# Designing a nanobody against a Microvirga antitoxin-domain protein

How does a binder grip a surface that mixes greasy side chains, charged groups and open backbone? Covering the greasy parts releases water, but any polar group buried along the way needs a new partner. That is the problem posed by this site on an antitoxin Xre/MbcA/ParS-like toxin-binding domain-containing protein from Microvirga.

Target sequence, possibly a single domain: MSETFTPYTKTHTDLLLEKAIIHLDSQINGLRSLKGSGPEIAAVIGKAHEVFGDLGALWLVRHNQVLQSVPLDIILQGKMDRVLQLLSQIEYGVYI

Starting nanobody: QVQLVESGGGSVQAGGSLRLSCAASGSLSDFKLLAWFRQAPGKGREGVAVIGRRINYADAVKGRFTISQDNAKNTLYLQMNSLKPEDTAMYYCAASKFYPFYIGKVYPEDMDYWGQGTQVTVSS

Backbone model:
């Protein structure tokens, strides 16, 4: 006799969806907070666009494993150079 | 909109050389990543060489293969020297206009444009 387990219940799957929605809402709010930014932040947004394309600003508002933080939060802490250095590391660190 | 077409594949004895070409219908300078991948029968597509800010090669081909580009001709090249039977594969050129969100290895899924491939067969 073999047993196969673990359909999620409907209530549990709704909770999983709510967690994903909350993460997306946080990213949307981060993007909105970038609107009207001064020239230094605008330059970082431009660099992210250059490196990643039209959705490059998403990179700025998503948690980054190397930074152990959201890049925008690092910028707001006055550590923009770390974010710019990481962008350079992405461009120069490509291997195959 | 961009088309990539490989040529230069064929059969060669071990120790021989081939040069692959990849003609692009648009400007190669529009791409951030230009690469060659290969796929042997029954295996997944694996990276061979990439041009980004720097040129990098898979370990298996270092010192034997050279990737280059001629932007005036919109052509990407792969010079393959000292060929071995294990280099037998379908070779694909690939390109992407942007970098992935992460540092590290470029995978086939990161590439936006692909050629249809050219066969390289190396007999012992």
């Amino acid at each position: 006799m073999s047993e196969t387990f673990t359909p999620y219940t409907k209530t549990h799957t709704d909770l999983l969806l709510e967690k994903a929605i909350i993460h997306l809402d946080s990213q949307i709010n981060g993007l909105r907070s970038l609107k009207g930014s001064g020239p230094e932040i605008a330059a970082v947004i431009g660099k992210a666009h250059e490196v990643f394309g039209d959705l490059g600003a998403l990179w700025l508002v998503r948690h980054n494993q190397v930074l152990q933080s959201v890049p925008l939060d690092i910028i707001l802490q006055g550590k923009m150079d770390r974010v710019l250095q990481l962008l350079s590391q992405i461009e120069y660190g490509v291997y195959i | 909109q961009v088309q990539l077409v490989e040529s230069g594949g064929g059969s060669v004895q071990a120790g021989g050389s081939l040069r692959l070409s990849c003609a692009a219908s648009g400007s190669l300078s529009d791409f951030k990543l230009l690469a060659w991948f290969r796929q042997a029968p029954g295996k997944g597509r694996e990276g061979v060489a990439v041009i980004g800010r720097r040129i990098n090669y898979a370990d298996a081909v270092k010192g034997r293969f050279t990737i280059s580009q001629d932007n005036a001709k919109n052509t990407l090249y792969l010079q393959m020297n000292s060929l071995k039977p294990e280099d037998t594969a379908m070779y694909y050129c690939a390109a992407s206009k942007f970098y992935p969100f992460y540092i590290g290895k470029v995978y086939p899924e990161d590439m936006d444009y692909w050629g249809q491939g050219t066969q390289v067969t190396v007999s012992s």

All structures and binding outcomes here are computational estimates, and none has been measured. Numbering runs sequentially along each chain, not by an antibody scheme. Each round mutates the current lead, the best design so far. Residues belong to the nanobody unless identified as the target's, and CDR1, CDR2 and CDR3 are its binding loops.

1. What does L33H do in CDR1, where Leu33 rests against the target's Val94? Predicted affinity is much lower, and no reliable bound structure emerges. A polar imidazole is probably a poor substitute for leucine against a nonpolar valine.

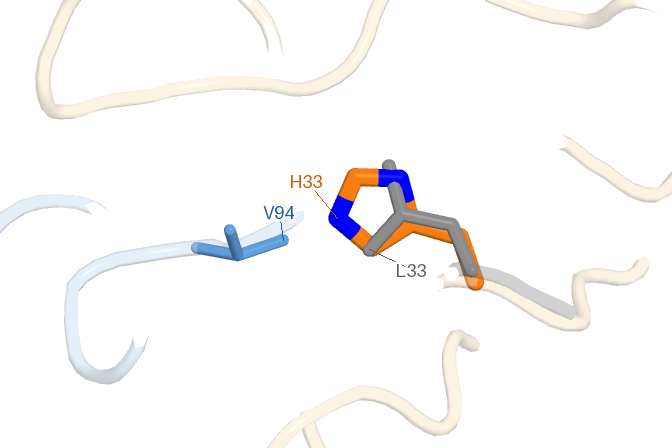
L33H beside the target's Val94, with the old side chain gray, the new one orange and target residues blue. The close-ups each come from a single predicted structure, whose polar contacts are dashed; a bond that most other predictions lack is treated as absent in the text.

2. How does Y99L fare in CDR3, where Tyr99 lies against the target's Val51, Glu91 and Val94 and bonds backbone to backbone with that Val51? It is expected to hurt. Leucine keeps these contacts and adds the target's Ile90, while Lys32 gains a salt bridge to the target's Glu91. However, Phe101 loses its hydrogen bond to the target's Trp59, and Ile103 leaves the target's Leu86. A flat ring may seat the loop better than a branched chain.

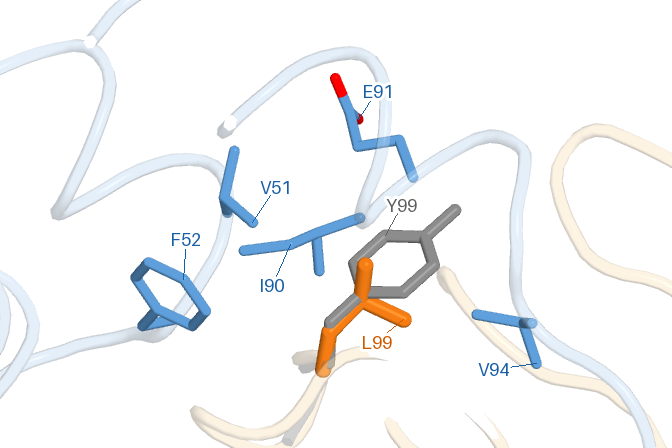
Y99L among the target's Val51, Ile90, Glu91 and Val94.

3. What follows from Y57N/Y99F/P100H/Y102M, which changes Tyr99 along with Tyr57, Pro100 and Tyr102, residues that only graze the target's Ile96, Phe52 and Ile90? The set is expected to hurt badly, and the complex cannot be modelled with confidence. Losing proline may loosen CDR3, though no mutation is isolated.

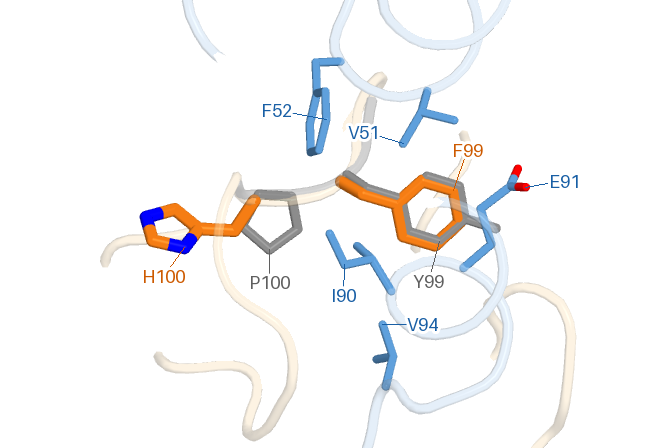
Y99F and P100H near the target's Val51, Phe52, Ile90 and Val94.

4. What about R53I/R54P/Y99E/F101Y? Arg53 forms a salt bridge with the target's Glu91, both CDR2 arginines touch the target's Tyr92, and Tyr99 is unchanged from the start. Phe101 nestles among the target's Phe52, Leu58, Trp59 and Arg62. Predicted affinity falls sharply, with no dependable binding mode. One possible cause is a glutamate placed among valines and near the target's Glu91.

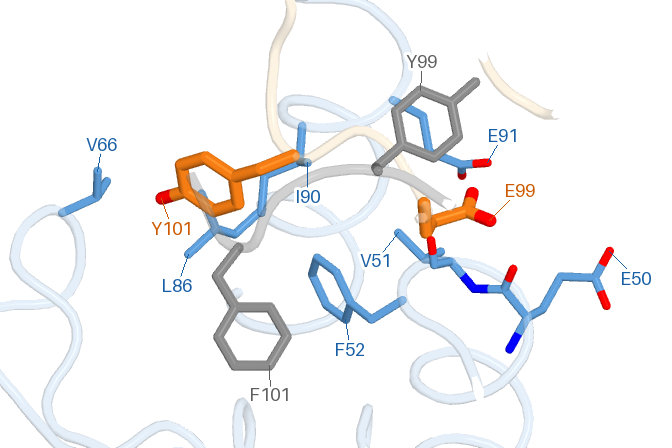
F101Y and Y99E, overlaid on the lead's pose, near the target's Val51, Phe52, Ile90 and Glu91.

5. What is the effect of S96R, at a CDR3 serine with no lasting target contact? Predicted affinity is higher, and this variant becomes the current lead. Arg96 makes no stable contact either, but Arg53 gains a hydrogen bond to the target's Tyr92 and no longer sits near the like charge of the target's Lys47. The benefit seems indirect, perhaps through loop positioning.

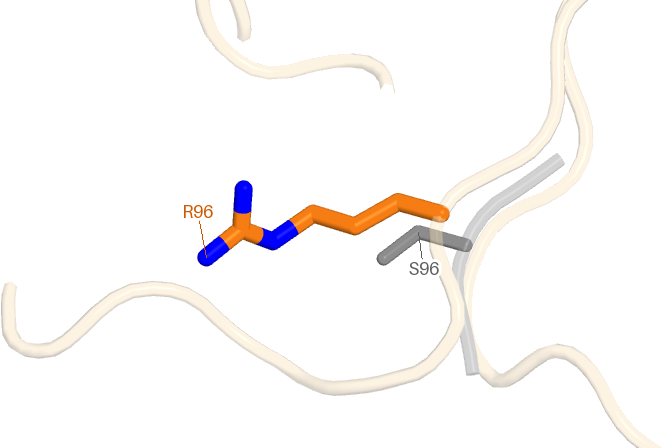
S96R, with no target residue near enough to show.

6. How does Y99F/K105R compare, given that Tyr99 now also touches the target's Phe52, and Lys105 lies along the target's Tyr95 and Ile96? Predicted affinity is essentially unchanged, so the lead stays. Phe99 retains the tyrosine's contacts except the target's Phe52, and Arg105 adds a hydrogen bond to the backbone of the target's Ile96. The hydroxyl at 99 appears dispensable, although the mutations could offset each other.

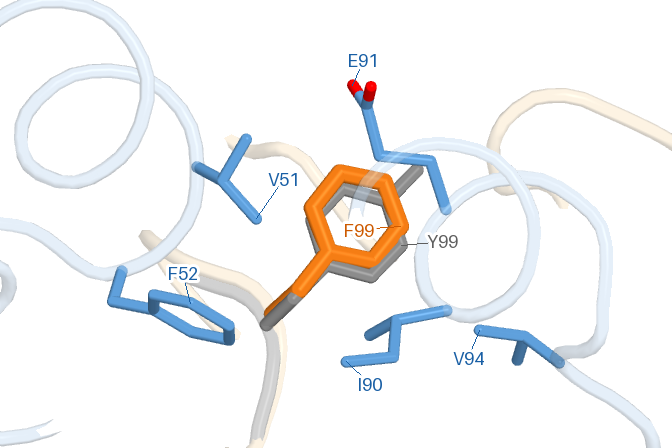
Y99F among the target's Val51, Phe52, Glu91 and Val94.

7. What comes of K32R/F98L/Y102V/K105I? Lys32 and Tyr102 brush the target's Glu50 and Ile90 respectively, Phe98 covers the target's Val51, Phe52 and Gly53, and Lys105 meets the target's Tyr95 and Ile96. The combination is expected to hurt greatly, and its placement is uncertain. Valine and isoleucine branch close to the backbone and might distort CDR3, but the cause is unresolved.

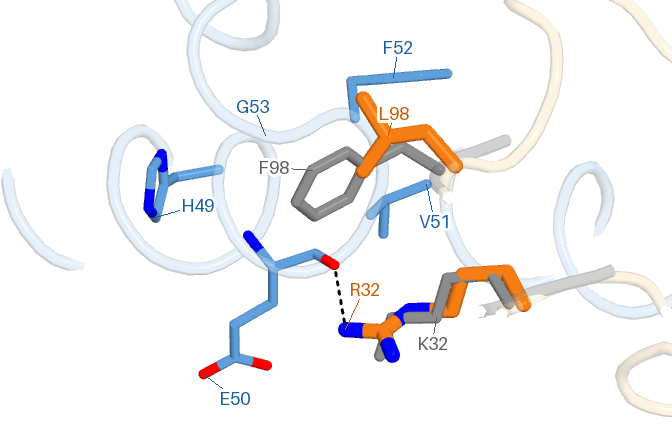
F98L and K32R near the target's Glu50, Val51, Phe52 and Gly53.

8. What happens with Y99R/P100T, replacing the ring on the target's Val51 and Val94 and the proline that skims the target's Phe52 and Ile90? Predicted affinity is far lower, without a trustworthy model of the complex. Putting a charge on this greasy patch, freeing the backbone, or both could be responsible.

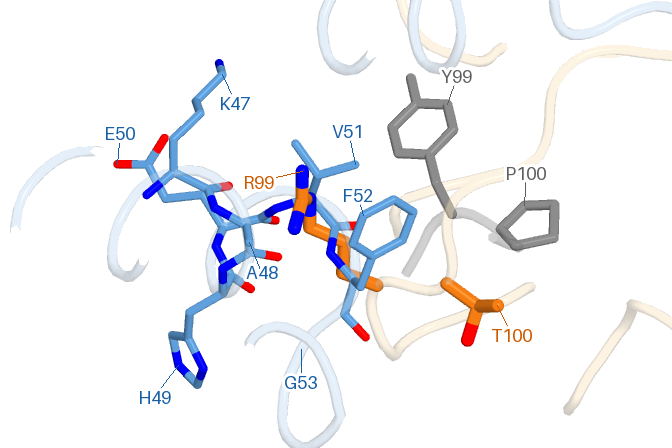
Y99R and P100T, overlaid on the lead's pose, near the target's Glu50, Val51 and Phe52.

9. Where does R53I/F98Y/Y102R/G104A lead? Arg53 hydrogen-bonds to the target's Tyr92, and Gly104 pairs with the backbone of the target's Tyr95. Phe98 covers the target's Val51 to Gly53, while Tyr102 is at the fringe. These mutations are expected to hurt. Ile53 still touches the target's Glu91 and Tyr92 but cannot supply the hydrogen bond, and the other positions keep their contacts. That loss may contribute, as may crowding from alanine's methyl group.

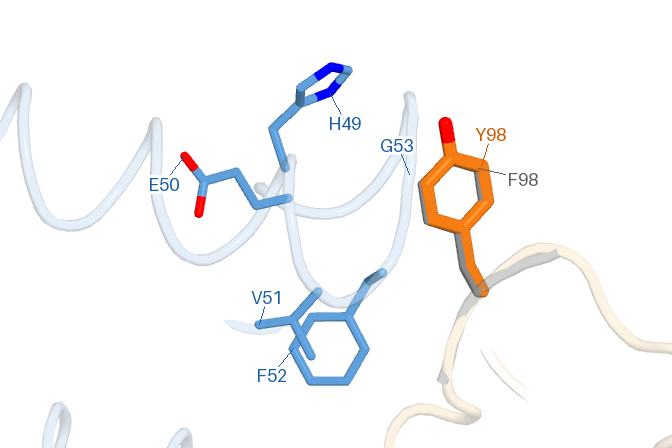
F98Y beside the target's Val51, Phe52 and Gly53.

10. What does F98R/Y99N do to the neighboring rings over the target's Val51 and Phe52? It brings much lower predicted affinity and no convincing bound arrangement. Making both residues polar probably leaves this hydrophobic patch without a suitable cover.

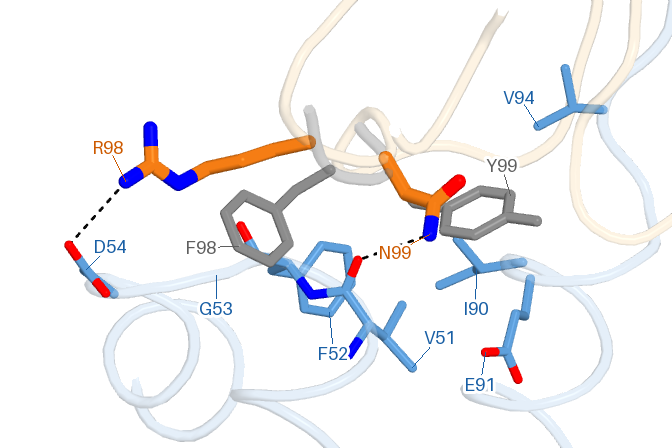
Y99N and F98R near the target's Val51, Phe52, Gly53 and Val94.

11. Does A35P matter, when Ala35 hardly reaches the target's Ile96? It is expected to hurt. Proline's contact is just as faint. Tyr99 gains the target's Ile90 and Val106 the target's Ile96, while Val50 loses the target's Val94. These shifts do not clearly explain the result.

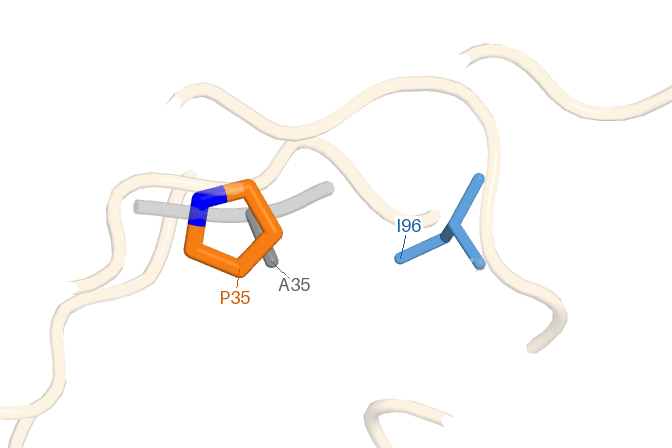
A35P near the target's Ile96.

12. How about V50Y/R54I/I103R/K105F? Val50 and Lys105 flank the target's tail around Tyr95 and Ile96, Arg54 leans on the target's Tyr92, and Ile103 sits against the target's Leu86, Gln89, Ile90 and Gly93. Predicted affinity drops steeply, and no clear pose is found. Bulk at 50 could crowd the tail, and a charge at 103 could spoil nonpolar packing.

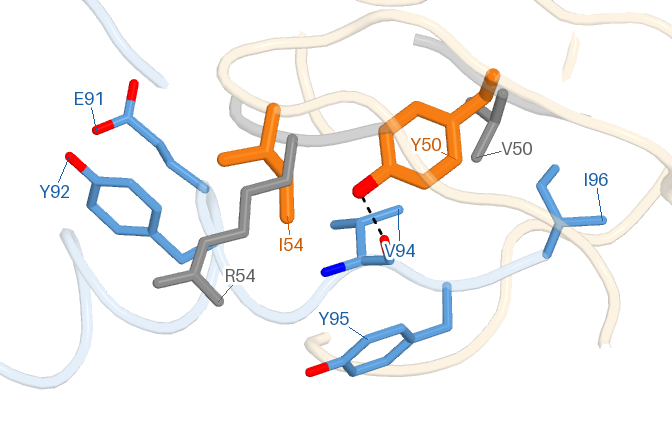
V50Y and R54I near the target's Tyr92, Val94, Tyr95 and Ile96.

13. What results from A35P/F98G/Y99F/Y107G? Phe98 and Tyr99 share the patch around the target's Val51, Ala35 grazes the target's Ile96, and Tyr107 has no persistent contact. The set is expected to help and becomes the current lead. Gly98 only skims the patch, Phe99 keeps the backbone bond, and Phe101 gains contact with the target's Leu58. Val50 loses the target's Val94, and Arg53 loses its hydrogen bond. The glycines may let CDR3 settle differently, but no mutation can take sole credit. A35P was unfavorable alone, so context may matter.

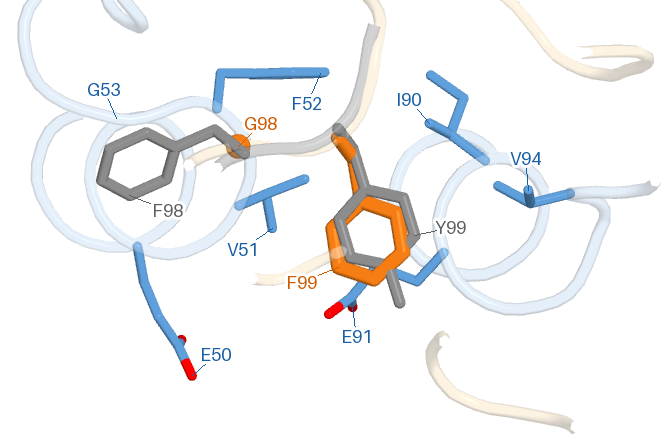
Y99F and F98G near the target's Val51, Phe52, Glu91 and Val94.

14. What is the outcome of Y57K/F101Q/Y102H/K105N? Phe101 fills the hollow by the target's Trp59, Lys105 touches the target's Tyr95 and Ile96, and both tyrosines are peripheral. Predicted affinity is much lower. Gln101 retains the target's Phe52 and Trp59 but loses its Leu58, its Arg62 and the hydrogen bond. Asn105 and Phe37 no longer reach the target's Ile96, and Gly104 loses its backbone pairing. Weaker packing in both regions is a plausible explanation.

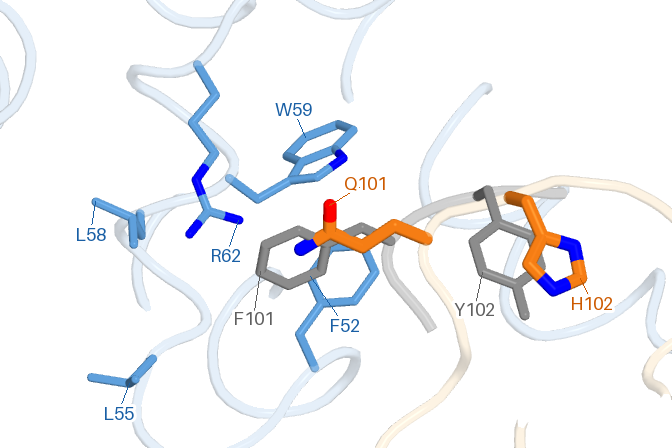
F101Q and Y102H near the target's Phe52, Leu58, Trp59 and Arg62.

15. What does V50L/F99N/P100D/G104D bring? Val50 touches the target's Ile96, Phe99 and Gly104 bond to the backbones of the target's Val51 and Tyr95, and Pro100 makes only light contact. It is expected to hurt severely, leaving the binding geometry undetermined. Removing the ring and introducing acids near a largely nonpolar surface are both suspects.

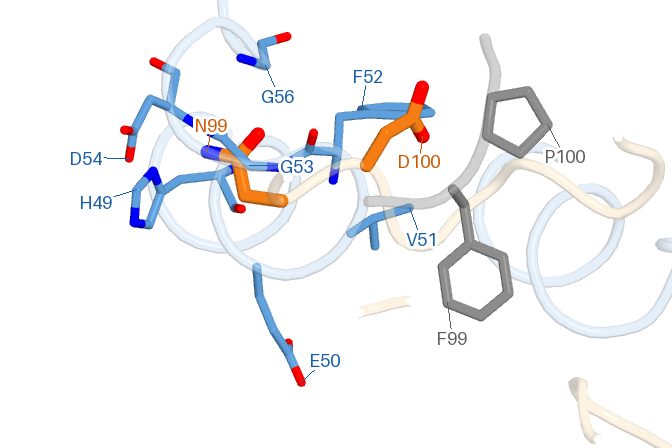
F99N and P100D, overlaid on the lead's pose, near the target's Glu50, Val51 and Phe52.

16. How does N56H/Y102W fare? Asn56 touches the target's Tyr95 and hydrogen-bonds to the backbone of the target's Val94, while Tyr102 brushes the target's Ile90. Predicted affinity is higher, making this the current lead. His56 gives up the hydrogen bond but stays against the tyrosine, and Trp102 remains peripheral. Gly104 gains a backbone bond to the target's Gly93. Better backbone pairing may explain the gain, though either mutation could be behind it.

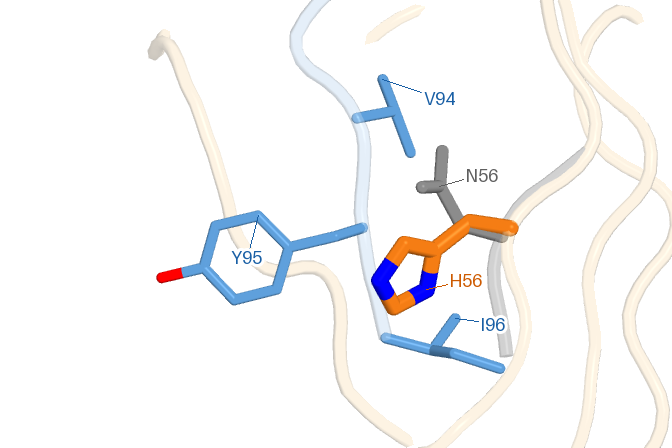
N56H beside the target's Val94, Tyr95 and Ile96.

The best design overall carries A35P/N56H/S96R/F98G/Y99F/Y102W/Y107G. Its interface is confidently modelled, and its predicted affinity is far higher than at the start.

Final nanobody: QVQLVESGGGSVQAGGSLRLSCAASGSLSDFKLLPWFRQAPGKGREGVAVIGRRIHYADAVKGRFTISQDNAKNTLYLQMNSLKPEDTAMYYCAARKGFPFWIGKVGPEDMDYWGQGTQVTVSS

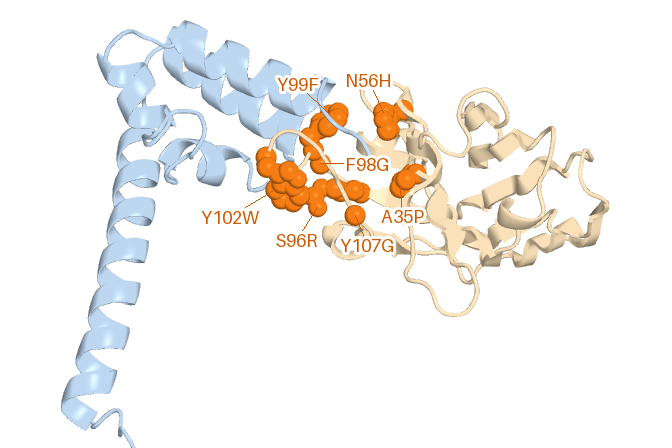
The final complex, with the target pale blue, the nanobody pale orange and side chains that differ from the start as orange spheres.

What does this target want from a binder? The predictions favor a hydrophobic CDR3 face: an aromatic ring at 99 against the target's Val51 and Val94, phenylalanine at 101 beside the target's Trp59, and isoleucine at 103 against the target's Leu86 and Ile90. They also favor backbone pairing with the target's tail through Gly104 and Val106, supported by nonpolar Leu33 and Val50 and a long lysine or arginine at 105. Arg53 complements the target's Glu91, and Arg54 and His56 rest on the target's Tyr92 and Tyr95.

Positions 96, 98, 102 and 107 make little or no contact in the final model and offer room for tuning. The predictions argue against histidine at 33 and leucine at 99. Polar or charged side chains at 99, 101 or 103, and replacements for Pro100 or Gly104, also look best avoided, though that evidence comes only from combined mutations.